Interviewer: The surface this binder covers is a patch of strands and neighboring loops, rich in charged side chains, on a bacterial phage-related protein. The binder is a 91-residue minibinder.

The target, possibly one domain of the protein: MRFLGDSLQCLREFPEDARHDAGYQLDKVQRGEQPDDFKPMVSVGKGVEELRVTDDSGAYRVIYVARRADAVYVLHAFQKKTQATPKKDIDTAKRRFAQLQRGGK

The starting design: GELKLSENVTVGAEASIEPERDGKLYLYLEPSVVRDGKYREASHRIPVKNLSFEEMEEIGVEKAKEFARKMNVSEEALEMLMREAFEELAQ

A model of the two together, with the target as the first chain:
């Protein structure tokens, strides 16, 4: 599993329960399984998915690419604070996806 | 959509249908609340197979009402928002 930009740091900043759950679900993705709760993110790019973690502390998202042959790539991790995902978080994921596609020869 | 219930409480609901990696369709349901600047949601992912659109909408309304009860906000407001989300989905 590979983390682009500051995505690992952002994931590490999740509260303990959310971080542990996200790690468990991402391990399933790394084994070729689907997480319990996720959504396709076609607006970011082909093969991009959003892991969805909710608990008493809030709602958390991890945006990743699962369809590359060599690894699962984590593009972004953040806490949702509004119904609509902020443009900055979408743009960060889009930018990192584009960088991966250019470097993923 | 969203609906402001008071100065410090806004509720929302979204629904979508998307294909997943297996080519099958899934219904995604997201009732939500912002209370005193804190965002909370429920998140549900349901296979569409063998469900009519009306059955999907009623599941969505049930989940919205359940969430409303949990968050101590208007069930009627979240029901209305979820039905509106399904109207948009039908277009």
């Amino acid at each position: 599993m590979r983390f682009l930009g500051d995505s690992l740091q952002c994931l590490r900043e999740f509260p303990e329960d959310a971080r542990h759950d996200a790690g468990y679900q991402l391990d399933k993705v790394q084994r070729g399984e689907q997480p319990d709760d996720f959504k396709p993110m076609v607006s970011v790019g082909k093969g991009v998915e959003e892991l969805r973690v909710t608990d008493d502390s809030g709602a958390y998202r991890v945006i990743y690419v699962a369809r590359r042959a060599d690894a699962v790539y984590v593009l972004h991790a953040f806490q949702k604070k509004t119904q609509a995902t902020p443009k900055k978080d979408i743009d960060t994921a889009k930018r990192r996806f584009a960088q991966l596609q250019r470097g993923g020869k | 959509g969203e609906l402001k219930l008071s100065e410090n409480v806004t509720v929302g609901a979204e629904a979508s249908i998307e294909p997943e990696r297996d080519g099958k369709l899934y219904l995604y349901l997201e009732p939500s609340v912002v209370r005193d600047g804190k965002y909370r949601e429920a998140s549900h992912r349901i296979p569409v197979k063998n469900l009519s659109f009306e059955e999907m909408e009623e599941i969505g309304v049930e989940k919205a009402k359940e969430f409303a009860r949990k968050m101590n906000v208007s069930e009627e407001a979240l029901e209305m928002l979820m039905r509106e989300a399904f109207e948009e989905l039908a277009q």

How do they meet?

Designer: Mostly through the binder's four strands, which face the target's Asp37 to Pro40 stretch, the region from Arg52 to Arg61, and the loop from Lys80 to Gln83. All the structures and binding effects here are computed, not measured.

Interviewer: Each step edits the current lead, the best design so far. What does E2I do to the starting design?

Designer: It is favored by the calculation and becomes the current lead. Binder Glu2, on the first strand, lies against target Gln83, and Ile2 does the same. A nonpolar side chain may be easier to bury there than a carboxylate, though the partner is unchanged.

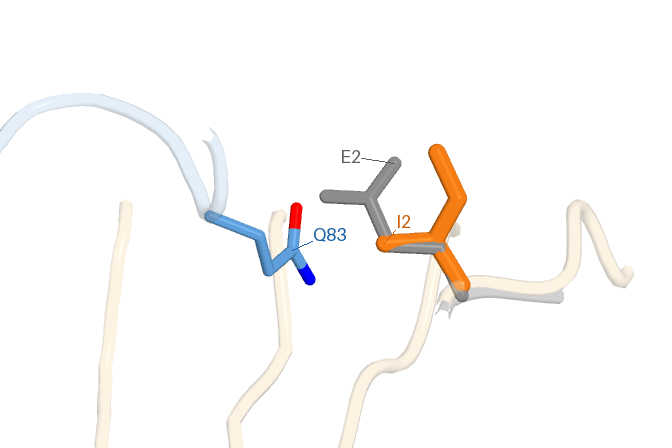
E2I beside target Gln83, with the old side chain gray, the new one orange and the target's residues blue. Only one of the repeated predictions is pictured each time, with dashes for its possible hydrogen bonds; only those that persist from model to model count as bonds in the text.

Interviewer: What about S43F, on the fourth strand?

Designer: It is expected to enhance affinity and is carried forward. Binder Ser43 hydrogen-bonds to target Asp37 and Arg52. Phe43 gives up those bonds but rests against both residues and also reaches target Phe38 and Lys39. Lysine and arginine have long hydrocarbon stems, so even a charged patch can seat a ring, and that broader contact probably outweighs the lost bonds.

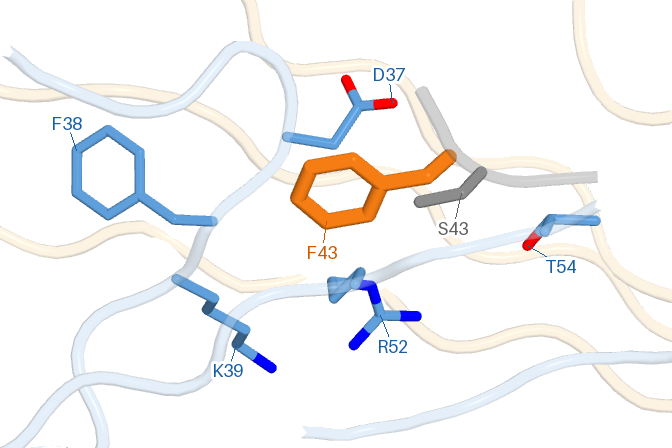
S43F with target Asp37, Phe38, Lys39 and Arg52.

Interviewer: And F43T at the same position?

Designer: Predicted affinity is lower, so Phe43 stays. Binder Thr43 hydrogen-bonds to target Asp37 and touches Arg52, but no longer reaches Phe38 or Lys39. As with serine, a small polar side chain seems to leave too much of this patch uncovered.

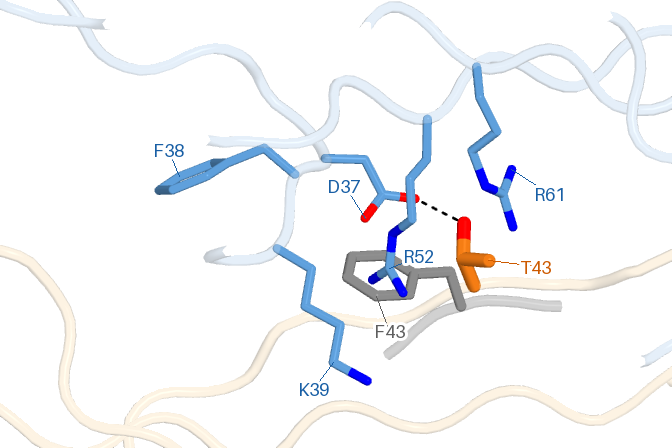
F43T with target Asp37, Phe38, Lys39 and Arg52.

Interviewer: How does F43W compare?

Designer: It is disfavored by the calculation and dropped. Binder Trp43 still meets target Asp37, Lys39 and Arg52, but misses Phe38. Target Lys39 also loses its contacts with binder Ser16, Tyr28 and Glu30, and Glu30 pairs with target Arg61 instead. The larger ring may disturb the network around that lysine.

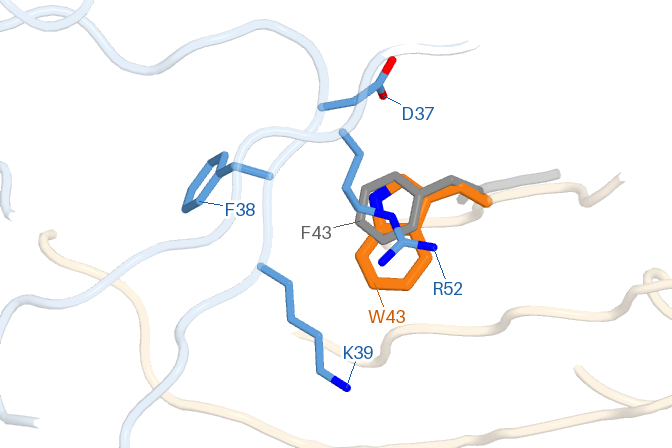
F43W with target Asp37, Phe38, Lys39 and Arg52.

Interviewer: What happens with R21K, Y28A and R40Q together?

Designer: They are predicted to be strongly deleterious, and none is kept. In the current lead, binder Arg21 forms a salt bridge from a loop to target Glu49, binder Tyr28 lies over target Lys39 and Pro40, and binder Arg40 hydrogen-bonds to the backbone of target Asp56. The variant cannot be placed reliably on the target, so its contacts are unknown. Losing the tyrosine ring is a plausible cost, but this step cannot separate the edits.

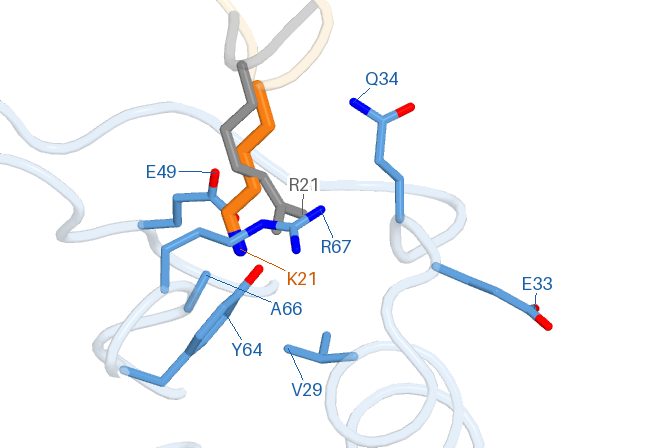
R21K, laid onto the earlier design's pose, near target Glu49, Ala66 and Arg67.

Interviewer: And T10D, P19K and V33I?

Designer: The combination is predicted to be neutral, and the current lead stands. Binder Thr10, on the second strand, makes a backbone hydrogen bond to target Gln83, which Asp10 only grazes. Before and after, binder position 19 just brushes target Pro40, as position 33 does target Gln83. Binder Glu20 gains contact with Pro40, so small gains and losses may cancel.

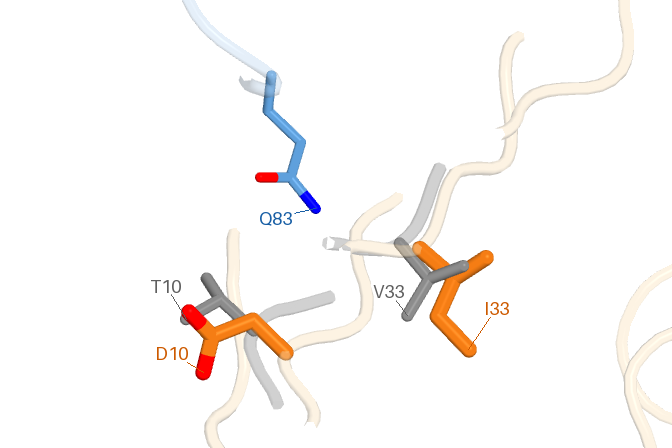
T10D and V33I with target Gln83.

Interviewer: What does R40S do alone?

Designer: Predicted affinity is about the same, and Arg40 is retained. Binder Ser40, on the fourth strand, loses the hydrogen bond to the target's Asp56 backbone and finds no lasting replacement. That bond apparently adds little, perhaps because water can satisfy the same groups.

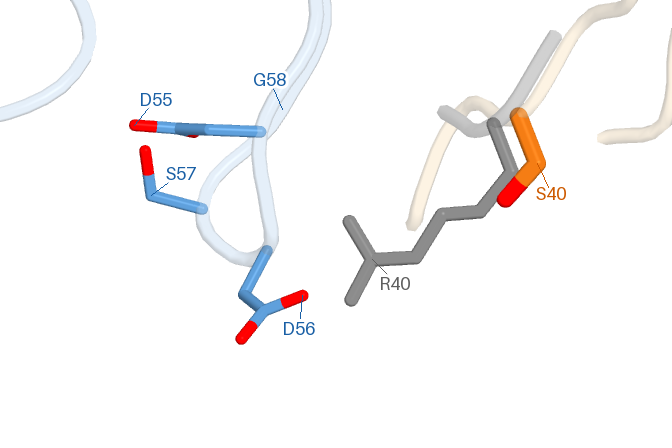
R40S with target Asp55, Asp56, Ser57 and Gly58.

Interviewer: How do E20L, Y28M and E30I fare?

Designer: They are expected to reduce affinity sharply and are discarded. Binder Leu20 stays against target Phe38 but lacks the glutamate's hydrogen bond to Gln34. On the third strand, binder Met28 touches target Lys39 but loses Pro40, while binder Ile30 merely leans on Lys39, where Glu30 forms salt bridges with target Lys39 and Arg52.

Binder Ser16 also loses its bond to Lys39 and binder Glu41 leaves target Ala59, although binder Val34 gains contact with target Thr82. Depriving the target's positive charges of polar partners is a likely cost, but no single edit can be blamed.

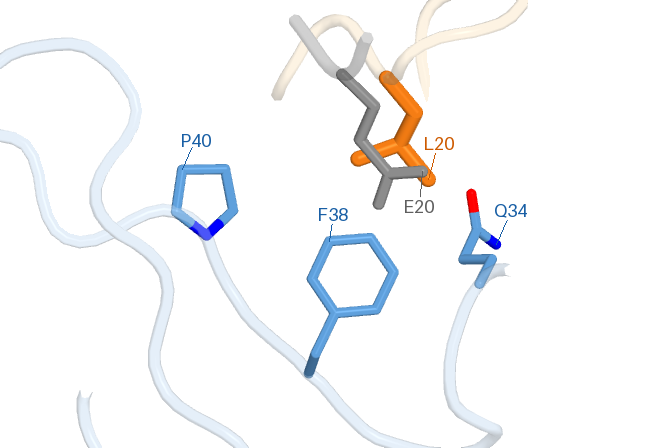
E20L with target Gln34, Phe38 and Pro40.

Interviewer: What about Y39D, on the binder's fourth strand?

Designer: It is strongly disfavored by the calculation, so Tyr39 remains. That binder ring nestles against target Ala59 and the loop from Lys80 to Gln83. With aspartate, no dependable bound arrangement emerges. Despite the nearby lysines, a short acid presumably cannot replace the ring's broad surface.

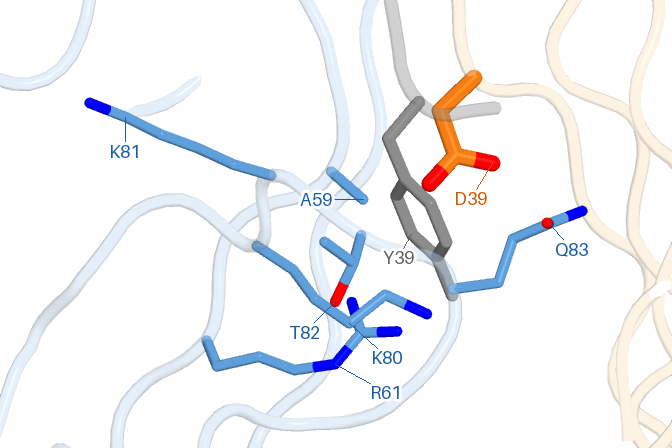
Y39D with target Ala59, Arg61 and Lys80 to Gln83.

Interviewer: And S32H, on the third strand?

Designer: Predicted affinity is much lower, and Ser32 stays. The binder's serine hydrogen-bonds to target Gln83, whereas His32 only presses against it. Gln83 also loses its contact with binder Ile2 and its backbone hydrogen bond with binder Thr10. The bulkier histidine probably displaces the glutamine from its seat.

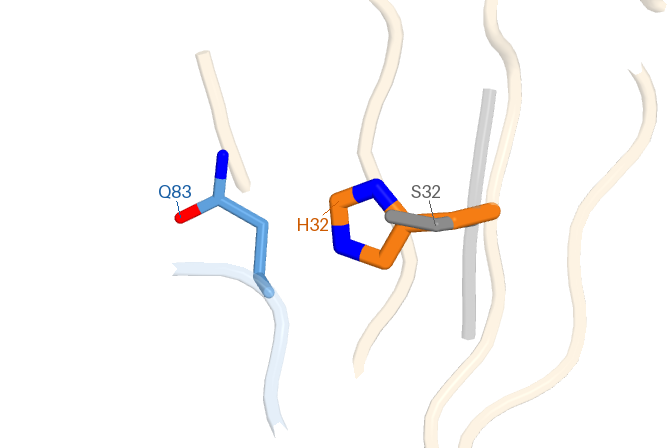
S32H with target Gln83.

Interviewer: What comes of R21E, V34N and R40K?

Designer: Together they are predicted to be deleterious and are left behind. Binder Glu21 turns a like-charge encounter with target Arg67 into a salt bridge, but gives up the bridge to target Glu49. Binder Asn34 gains a hydrogen bond to the backbone of target Lys81, while binder Lys40 only skims target Asp56. The new polar pairs may not repay what is lost, though the responsible edit is unclear.

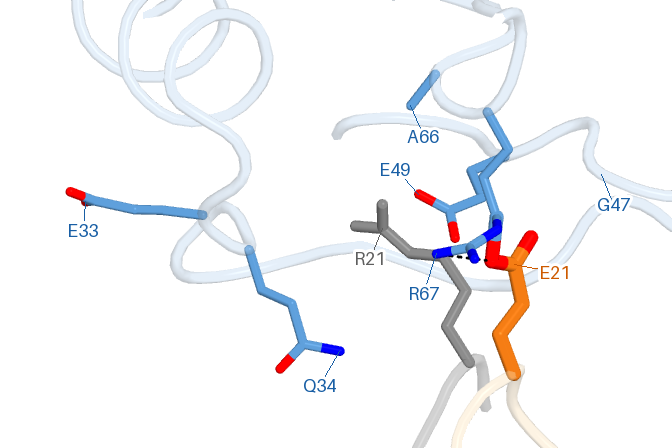
R21E with target Glu49, Ala66 and Arg67.

Interviewer: And P19A, V34L and K49E?

Designer: Predicted affinity is higher, and all three enter the current lead. Binder Val34, on the third strand, hardly reaches the target's Lys81 to Gln83 segment, whereas the longer Leu34 settles against Thr82. Binder Ala19 remains marginal to target Pro40, and binder position 49, in a loop, has no persistent target contact either way. Leucine is the likeliest contributor, but this step alone cannot establish that.

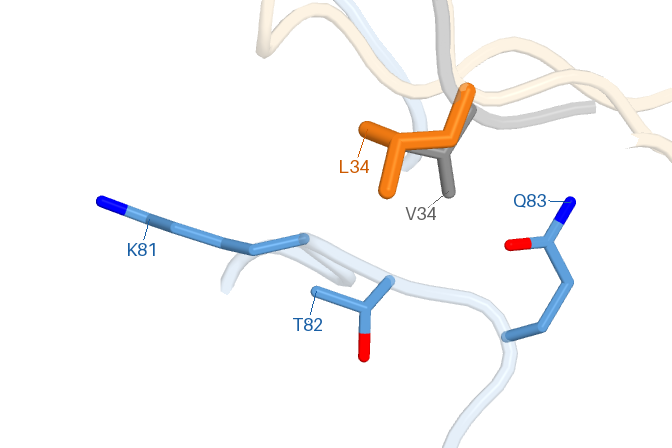
V34L with target Lys81, Thr82 and Gln83.

Interviewer: What does L34V do, with the other two edits left in place?

Designer: It is expected to reduce affinity, so Leu34 is kept. Binder Val34 again makes only glancing contact with the target loop, and a new hydrogen bond from binder Glu41 to target Thr54 does not compensate. This isolates a predicted benefit of leucine, probably its reach to target Thr82.

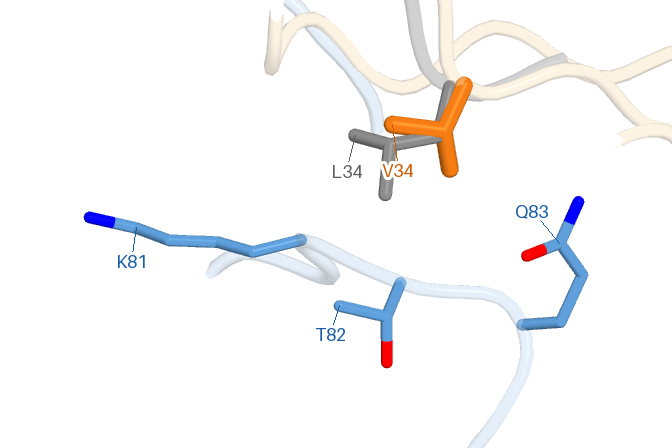
L34V with target Lys81, Thr82 and Gln83.

Interviewer: How about Y39R?

Designer: It is predicted to be highly deleterious and is not adopted. Binder Arg39 touches target Lys80 and hydrogen-bonds to Gln83 and the Thr82 backbone, but it loses Ala59 and brings positive charge close to target Arg61 and Lys80. Binder Leu34 shifts from Thr82 to Gln83, and binder Thr10 loses its bond to Gln83, while binder Lys38 gains one to the target's Asp56 backbone. Repulsion and the missing ring seem to outweigh the added bonds.

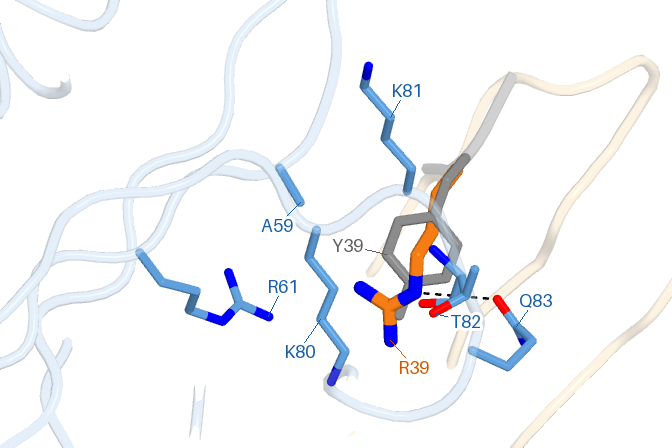
Y39R with target Ala59, Arg61 and Lys80 to Gln83.

Interviewer: And V33I by itself?

Designer: The calculation finds it neutral, so Val33 stays. Either binder residue scarcely meets target Gln83. Side chains alternate faces along a strand, so this one probably points away from the surface that its neighbors engage.

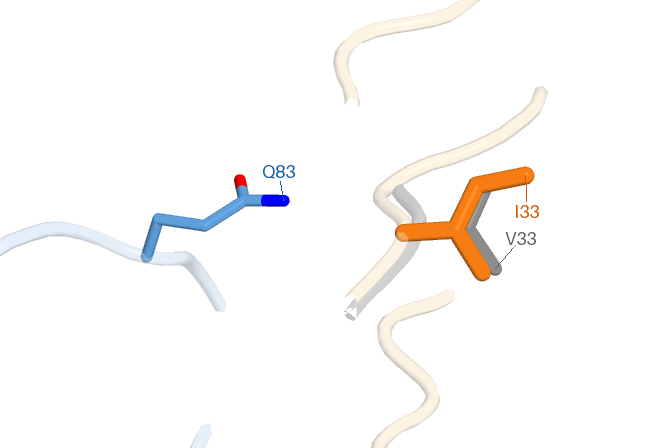
V33I with target Gln83.

Interviewer: What happens with A19P, S32G and Y39F?

Designer: The set is heavily disfavored by the calculation, leaving the current lead unchanged. Binder Pro19 remains at the fringe of target Pro40. Binder Gly32 has a backbone hydrogen bond to target Gln83 in place of the serine's bond, and binder Phe39 keeps the target loop but loses Ala59.

Binder Thr10 and Leu34 lose their holds on target Gln83 and Thr82. Meanwhile binder Glu30 gains a backbone hydrogen bond with Gln83, and binder Glu41 a salt bridge with target Lys80. Removing both hydroxyls may reseat the loop, but the individual effects are unresolved.

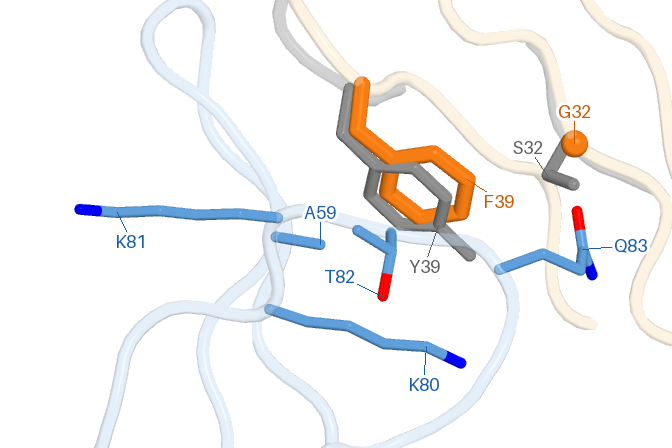
Y39F and S32G with target Ala59 and Lys80 to Gln83.

Interviewer: What does L34H do?

Designer: Predicted affinity is far lower, and leucine stays. Binder His34 still lies against target Thr82, so the contacts do not explain the size of the drop. A rigid, polar ring may suit the spot less well than an aliphatic chain.

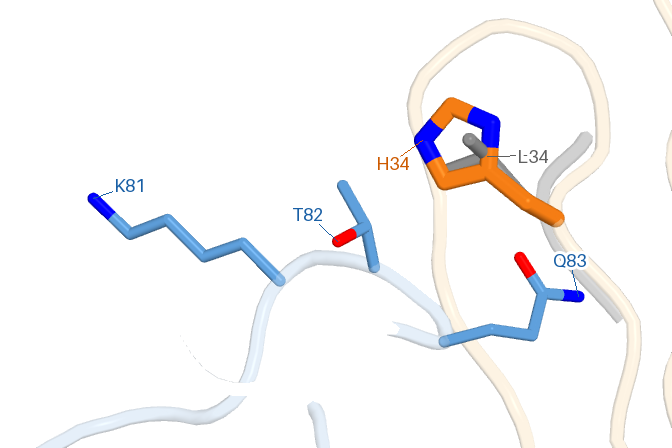
L34H with target Lys81, Thr82 and Gln83.

Interviewer: And S32P, L34A and F43M?

Designer: They are expected to reduce affinity greatly and are not kept. The variant has no trustworthy placement on the target. It replaces the binder serine that bonds to target Gln83, the leucine against target Thr82, and the ring over target Asp37 to Lys39 and Arg52. Proline can also distort a strand, but any of these edits could contribute.

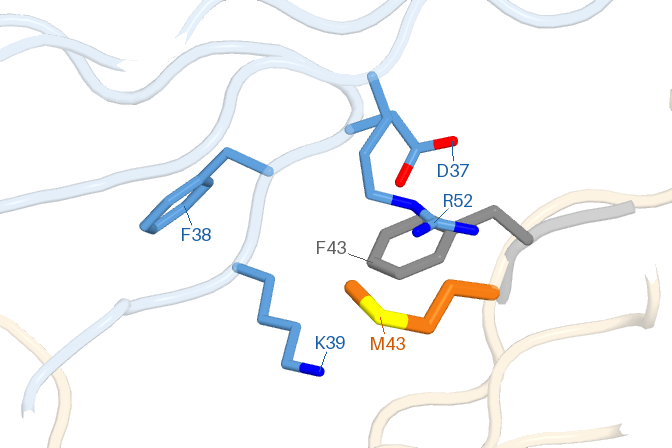
F43M with target Asp37, Phe38, Lys39 and Arg52.

Interviewer: Which design comes out best overall?

Designer: The one carrying E2I, P19A, V34L, S43F and K49E. Its predicted affinity is far higher than the starting design's, and its interface is modelled with confidence.

Its sequence: GILKLSENVTVGAEASIEAERDGKLYLYLEPSVLRDGKYREAFHRIPVENLSFEEMEEIGVEKAKEFARKMNVSEEALEMLMREAFEELAQ

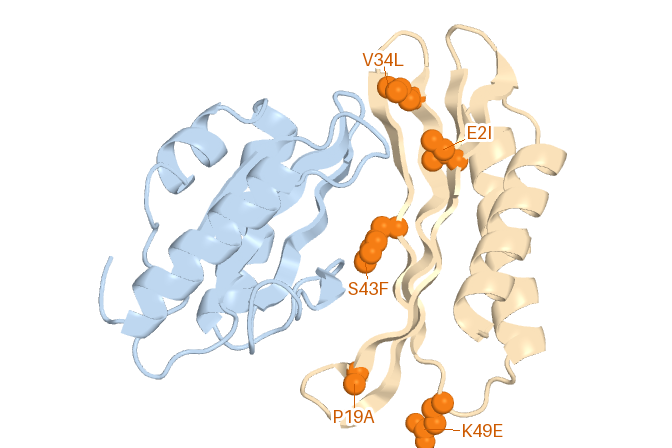
The final complex, with the target pale blue, the binder pale orange and side chains that differ from the start as orange spheres.

Interviewer: So what does this target want from a binder?

Designer: The predictions favor aromatic anchors on the binder's fourth strand: Phe43 over target Asp37 to Lys39 and Arg52, and Tyr39 against target Ala59 and the Lys80 to Gln83 loop. Around that loop, they favor the binder's small, hydrogen-bonding Ser32 and nonpolar Ile2 at target Gln83, and its Leu34 at target Thr82. Combined edits suggest, less firmly, keeping binder Tyr28 over target Lys39 and Pro40, binder Glu30 paired with target Lys39 and Arg52, and binder Arg21 paired with target Glu49.

Binder positions 33 and 40 appear more tolerant. The calculation disfavors a small polar residue or tryptophan at binder position 43, aspartate or arginine at 39, histidine at 32 or 34, and the shorter valine at 34.